Scientist: The target is an ArsR/SmtB family metalloregulator transcription factor from Actinomycetes.

Target sequence: MQGLASPARIHILACLLQSPCPVGELTEDLTLGQPTVSHHLRLLRHVGLVTGRRARRDGRSVVYALHDAHVAALLQQVLAHVHHGDRA

Starting minibinder: SPSVSPAELRRFRRRADILMRIQLRNIANYNPDDDPFPDDPDAPAGPPEDEEKAEMLAFVIDLFRELTEVFMRQAAAAQQ

The predicted pose of the binder on its target:
Amino acid sequence: MQGLASPARIHILACLLQSPCPVGELTEDLTLGQPTVSHHLRLLRHVGLVTGRRARRDGRSVVYALHDAHVAALLQQVLAHVHHGDRA
Amino acid sequence: SPSVSPAELRRFRRRADILMRIQLRNIANYNPDDDPFPDDPDAPAGPPEDEEKAEMLAFVIDLFRELTEVFMRQAAAAQQ
């Protein structure tokens, strides 16, 4: 997806738009170092675009998701022309 | 594929403005003592509050600039 290749944080948001996931899955999907992804997630969480929840089973893993429907709606609109066929 | 209409452009600008205002308010009210993950062993001790707020502000401005560029690039491509 050439339009999204430059900004790592937009790629992170696009992944979370599809599914909530832990940082390990994000680093694998994006082929980025975990410190880089964790730094972006920390900033995204602090500014209120992303939320994290501790996994119930081990209490140490954090599952990240988009903060709310307003964030999701904006991302769906920004990405509509890239993923329009997947939606149908 | 569908083209970007004037109504879609207005919706994008409205959504982006609302979210940016919310993000700016979150930054103004940010309190590092309210971090929901205080026991993250890989988290460094946070920078001074004013430095962290400055980083968050730059982050939000750059992010929305990037989102706008992506949206406008796809809008221009869809018009052809």

Colleague: The structures, and every verdict on whether binding rises, falls or holds, come from computation rather than measurement.

Scientist: What does I22T+D33E+F37L+E52M do? Binder I22 and D33 have no lasting contact with the target, F37 grazes target R45 and G52, and E52, in the binder's second helix, brushes target R42 and H46.

Colleague: It is predicted to be beneficial and becomes the working design. The pose shifts, with binder M52 lying against target R42, L43 and H46, and binder L37 against R42. T22 and E33 stay out of contact. Methionine plausibly covers that patch better than a charged glutamate, but no single replacement can take the credit.

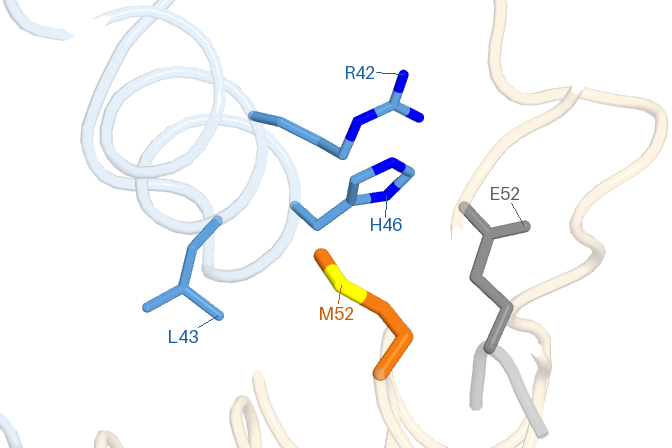
E52M beside target R42, L43 and H46, with the old side chain gray, the new one orange and target residues blue. These views use one predicted model apiece and draw its polar contacts as dashes; a bond that most other predictions lack is treated as absent in the text.

Scientist: And Q23R+D35L? Q23, in the binder's first helix, touches target V47 and hydrogen-bonds to its backbone. Binder D35, in a loop, forms salt bridges with target R42 and R45 and a hydrogen bond with H46.

Colleague: A large predicted loss, with no reliable pose to inspect. Leucine cannot make those salt bridges, and arginine would bring charge next to a nonpolar valine. Either could be responsible.

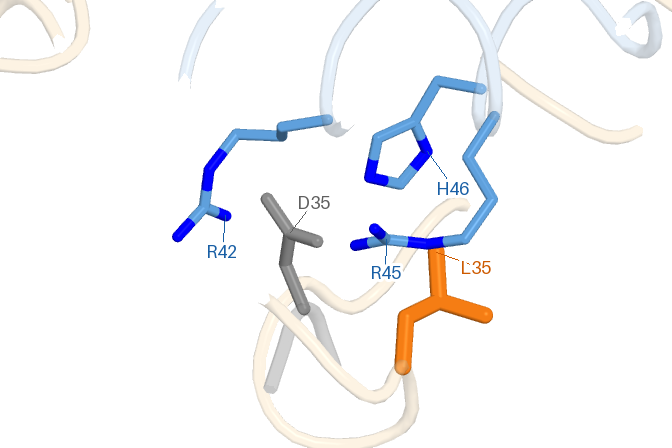
D35L with target R42, R45 and H46, the variant overlaid on the earlier design's pose.

Scientist: What about M56Q? Binder M56, in the second helix, rests against target L43, H46 and V47.

Colleague: Computed binding goes down sharply. The glutamine hydrogen-bonds to target H46 and still touches V47, but it loses L43, and the binder shifts. A hydrogen bond seems a poor trade for nonpolar packing here.

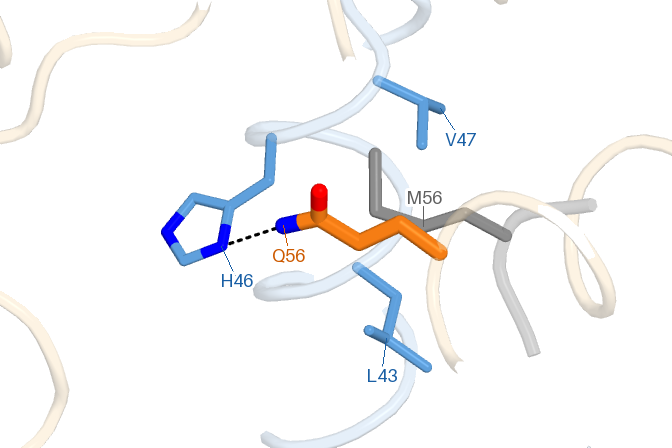
M56Q with target L43, H46 and V47.

Scientist: Suppose it comes with another replacement, as M56Q+V70T? Binder V70, farther along the same helix, contacts target Q77 and H81.

Colleague: That is also strongly disfavored by the calculation. Binder Q56 makes the same contacts as before, and T70 meets target V78 in a shifted pose. M56Q alone is enough for a large loss, so this says little about threonine.

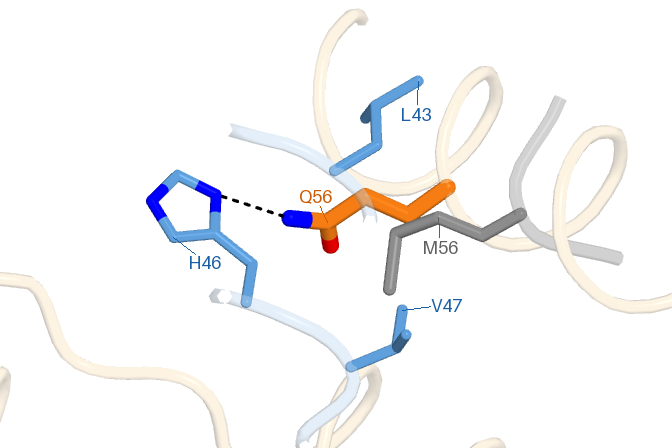
M56Q with target L43, H46 and V47, in the variant that includes V70T.

Scientist: How does F59D fare? Binder F59, in the second helix, sits among target L4, R9, L43, L44, V47 and L49.

Colleague: It is inferior by the score. The pose moves, and the aspartate reaches only target R9, forming a salt bridge. That pairing apparently cannot make up for removing an aromatic ring from a mostly hydrophobic pocket.

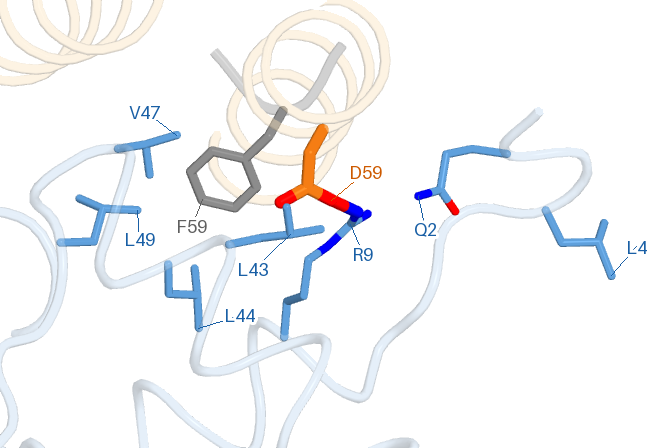
F59D with target Q2, L4, R9, L43, L44, V47 and L49.

Scientist: Then A16E+M56R? Binder A16, in the first helix, just reaches target L74, and M56 has its contacts with target L43, H46 and V47.

Colleague: The pair is predicted to be highly deleterious, and no dependable pose emerges. Both replacements put charge beside nonpolar target residues, a likely cost, though their shares cannot be separated.

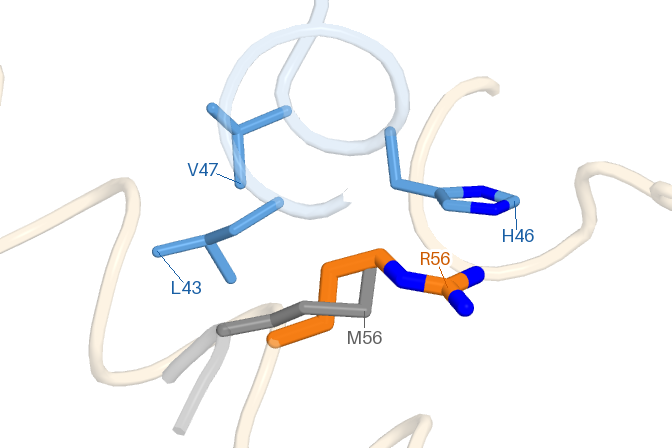
M56R with target L43, H46 and V47, the variant superposed on the earlier design's pose.

Scientist: What if M56P puts proline against that same patch of the target?

Colleague: Computed binding falls. The binder shifts, and its proline touches only target H46, giving up L43 and V47. Proline is short and can also distort a helix. Together with glutamine, it suggests that this site needs both length and nonpolar character, although the contacts don't explain why proline loses less.

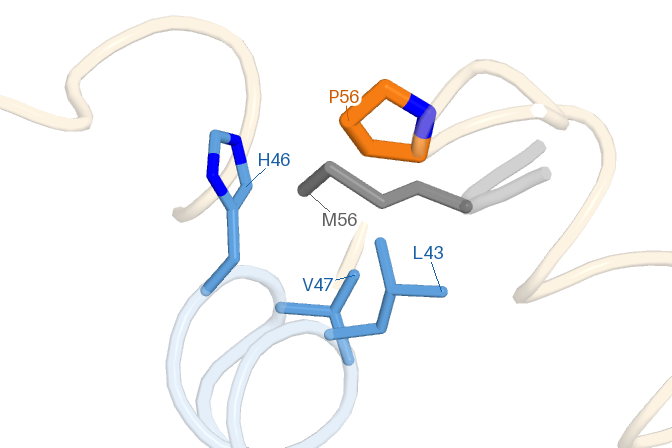
M56P with target L43, H46 and V47.

Scientist: And Q23H, where the binder's glutamine meets the side chain and backbone of target V47?

Colleague: The calculation disfavors it. Histidine keeps both interactions and adds target L49, so its own contacts don't account for the loss. The pose does shift, separating binder L19 from target L49 and binder R15 from target H70. Perhaps the rigid, polar ring is awkward to accommodate.

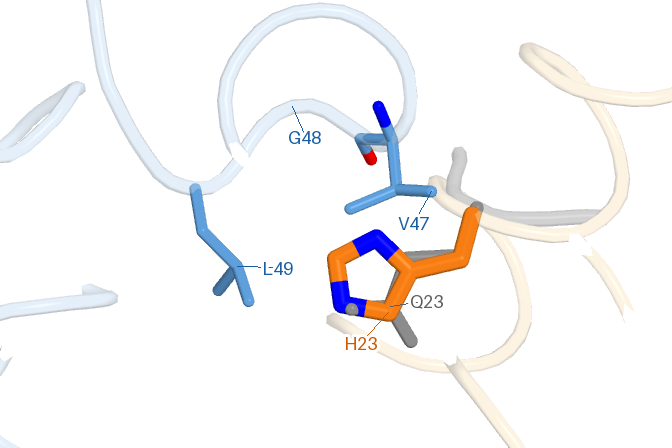
Q23H with target V47, G48 and L49.

Scientist: What happens with L67Y? Binder L67, in the second helix, lies against target L74 and V78.

Colleague: It gives a large predicted loss. Tyrosine touches the same residues, but binder F12 loses target L74 and Q77, and binder R15 loses its hydrogen bond to target H70. The bulkier side chain may crowd the site and push the binder's first helix away.

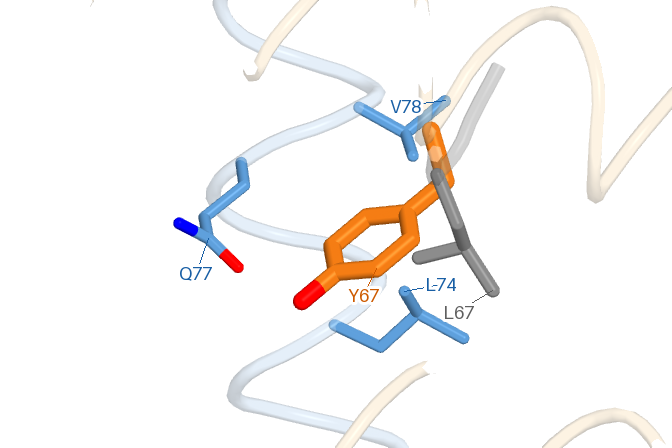
L67Y with target L74, Q77 and V78.

Scientist: How about Q23M, again replacing the binder glutamine that hydrogen-bonds to target V47?

Colleague: This variant is superior by the score and takes over as the working design. Methionine gives up the hydrogen bond and nestles against target V47 and L49. Binder N26 now bonds to the V47 backbone instead of the H46 backbone. Since histidine also reaches L49, the advantage probably lies in a flexible, nonpolar chain fitting that surface while a neighbor satisfies the backbone.

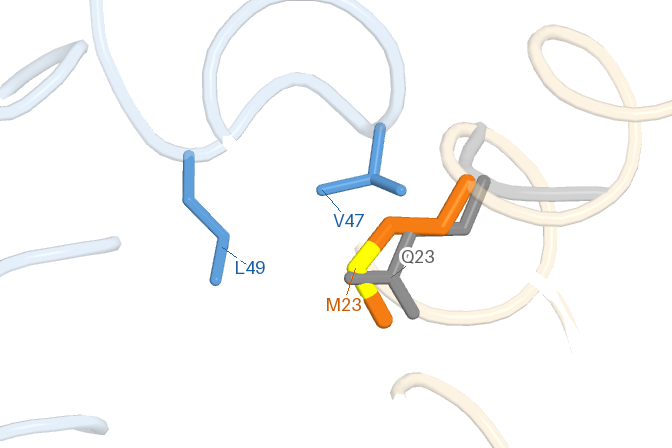
Q23M with target V47 and L49.

Scientist: What of R15Q+L63K? Binder R15, in the first helix, touches target H70 and L74 and hydrogen-bonds to H70. Binder L63, in the second, contacts target V78.

Colleague: A predicted gain, and both replacements join the working design. Binder Q15 only skims target L74, while K63 lies against target S6 and I10. Binder F12 picks up target V78, and binder I27 meets target V47. Lysine's hydrocarbon stem may cover I10 while its charge stays exposed, but neither replacement is tested alone.

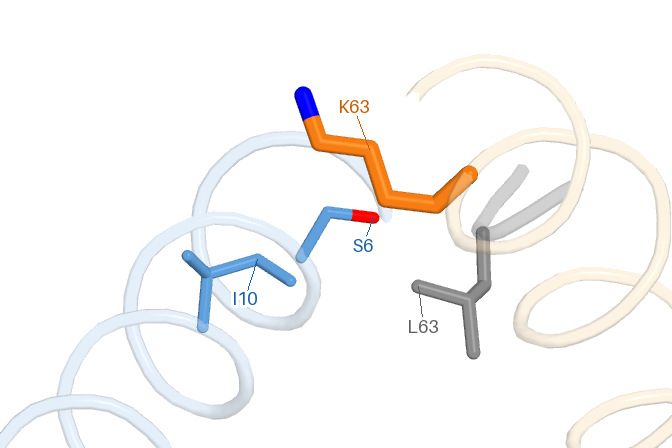
L63K with target S6 and I10, the old binder overlaid on the new pose.

Scientist: Now Y30G+L37F+D62S+L67I? In the binder's loop, Y30 leans on target H46, and L37 is marginally in touch with target G52 and R54. In its second helix, D62 has no stable contact, and L67 meets target I10 and V78.

Colleague: Computed binding drops steeply, and the complex has no trustworthy pose. Glycine removes the ring covering target H46 and may loosen the loop, while isoleucine's branching near the backbone may fit poorly where leucine sits. With these edits combined, the cause stays uncertain.

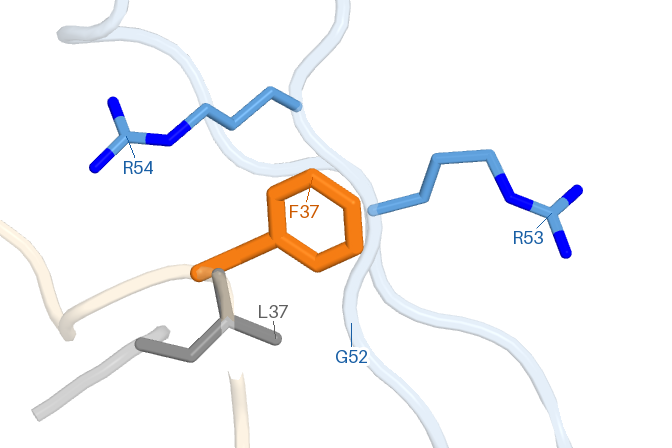
L37F with target G52, R53 and R54.

Scientist: And V70T+Q74G, toward the end of the binder's second helix? V70 now has no persistent contact, and Q74 touches and hydrogen-bonds to target H81.

Colleague: The variant is predicted to be neutral, so the working design stands. Neither new residue holds a contact with the target. The hydrogen bond to H81 seems dispensable, perhaps because it lies at the edge of the interface.

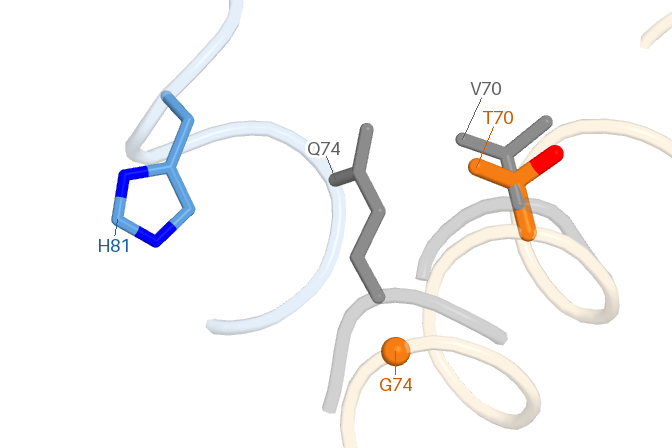
Q74G and V70T with target H81.

Scientist: What does I18R do? Binder I18, in the first helix, makes no regular contact with the target.

Colleague: Computed binding is essentially unchanged, and the replacement is not kept. Arginine makes no contact either, which probably explains why the charge is tolerated. Elsewhere, binder L19 gains target V71, and binder F64 loses target L75.

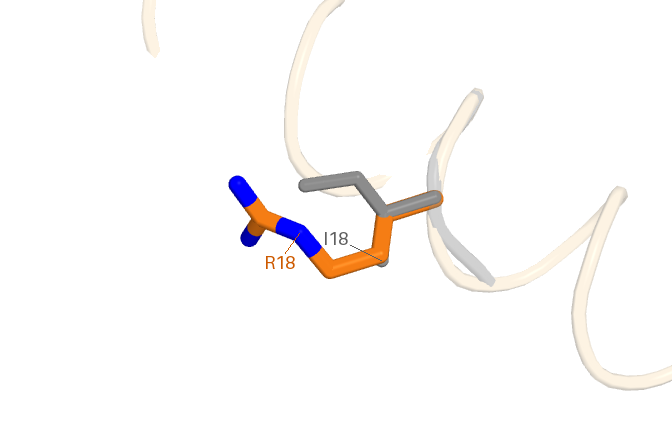
I18R, with no target residue near enough to be drawn.

Scientist: How does E66D+F71Y compare? Both are in the binder's second helix, where E66 has no steady partner and F71 rests on target Q77, V78 and H81.

Colleague: They are about level with the working design by the score, and are not adopted. Binder D66 stays out of contact. Y71 keeps target Q77 and V78 and adds a hydrogen bond to Q77, but loses H81. Those changes may offset each other.

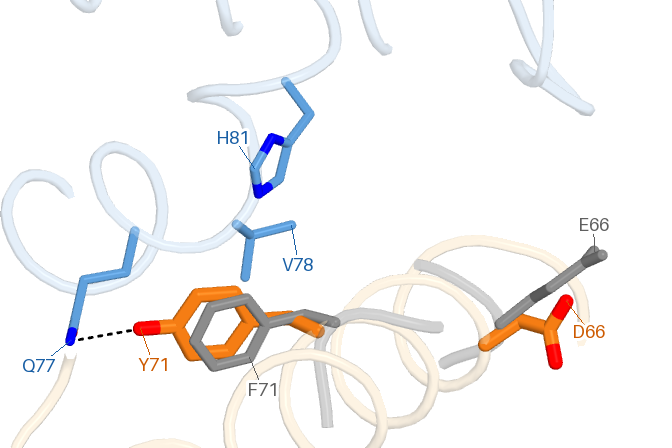
F71Y and E66D with target Q77, V78 and H81.

Scientist: And P2S+Y30F+E49A+F71Y? Binder P2 and E49 have no lasting target contact, Y30 touches target H46, and F71 touches target Q77, V78 and H81.

Colleague: The calculation neither favors nor disfavors it, and the working design stays. Binder S2 and A49 remain uninvolved, F30 still covers target H46, and Y71 again trades target H81 for a hydrogen bond to Q77. At binder positions 30 and 71, the ring seems to matter more than the hydroxyl.

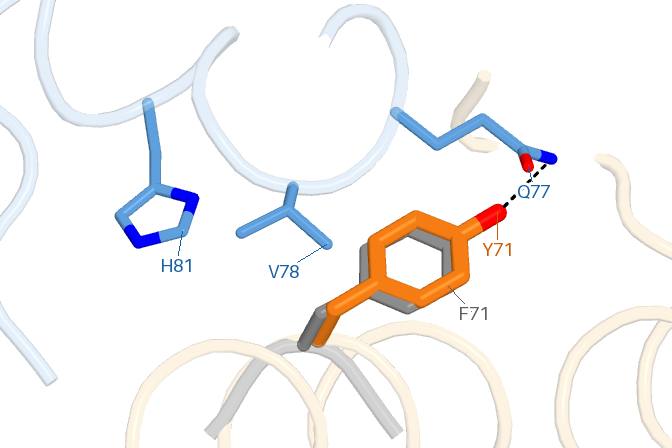
F71Y with target Q77, V78 and H81.

Scientist: Which design comes out best overall?

Colleague: The one carrying R15Q+I22T+Q23M+D33E+F37L+E52M+L63K. It is far superior to the start by the score, and its modelled interface is a confident prediction.

Final sequence: SPSVSPAELRRFRRQADILMRTMLRNIANYNPEDDPLPDDPDAPAGPPEDEMKAEMLAFVIDKFRELTEVFMRQAAAAQQ

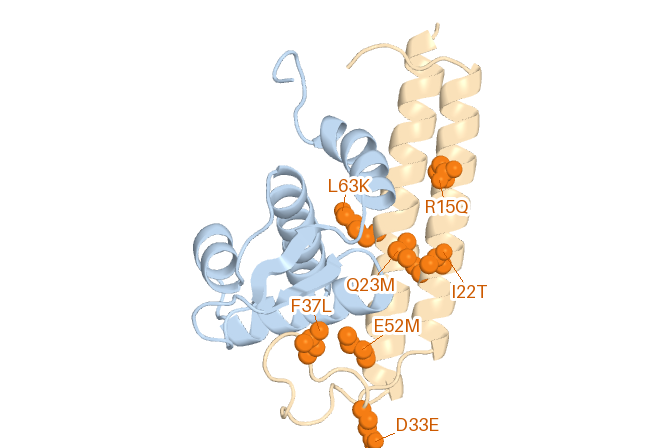
The whole final complex, with the target pale blue, the binder pale orange and side chains that differ from the start as orange spheres.

Scientist: So what does this target want from a binder?

Colleague: The predictions favor nonpolar coverage of target L43, V47 and L49 and their neighbors. Binder positions 23 and 56 suit methionine, and 59 suits a large hydrophobic ring. Methionine at 52 and lysine at 63 also fit, though each arrives with other replacements. Around target I10, L74 and V78, the modelled interface rests on leucine at binder 67 and aromatic residues at 12, 64 and 71.

Polar contacts line that core, with binder N26 bonding to the backbone of target V47, binder D35 pairing with target R42 and R45, and binder E55 pairing with target R9. An aromatic residue at binder 30 covers target H46. The individual worth of these contacts is untested.

The calculations argue against glutamine or proline at binder 56, aspartate at 59, histidine at 23 and tyrosine at 67, and less certainly against arginine at 23 or 56. Peripheral binder positions such as 18, 66, 70 and 74 appear tolerant. Above all, the predictions favor keeping well-fitted hydrophobic packing over exchanging it for a new hydrogen bond or salt bridge.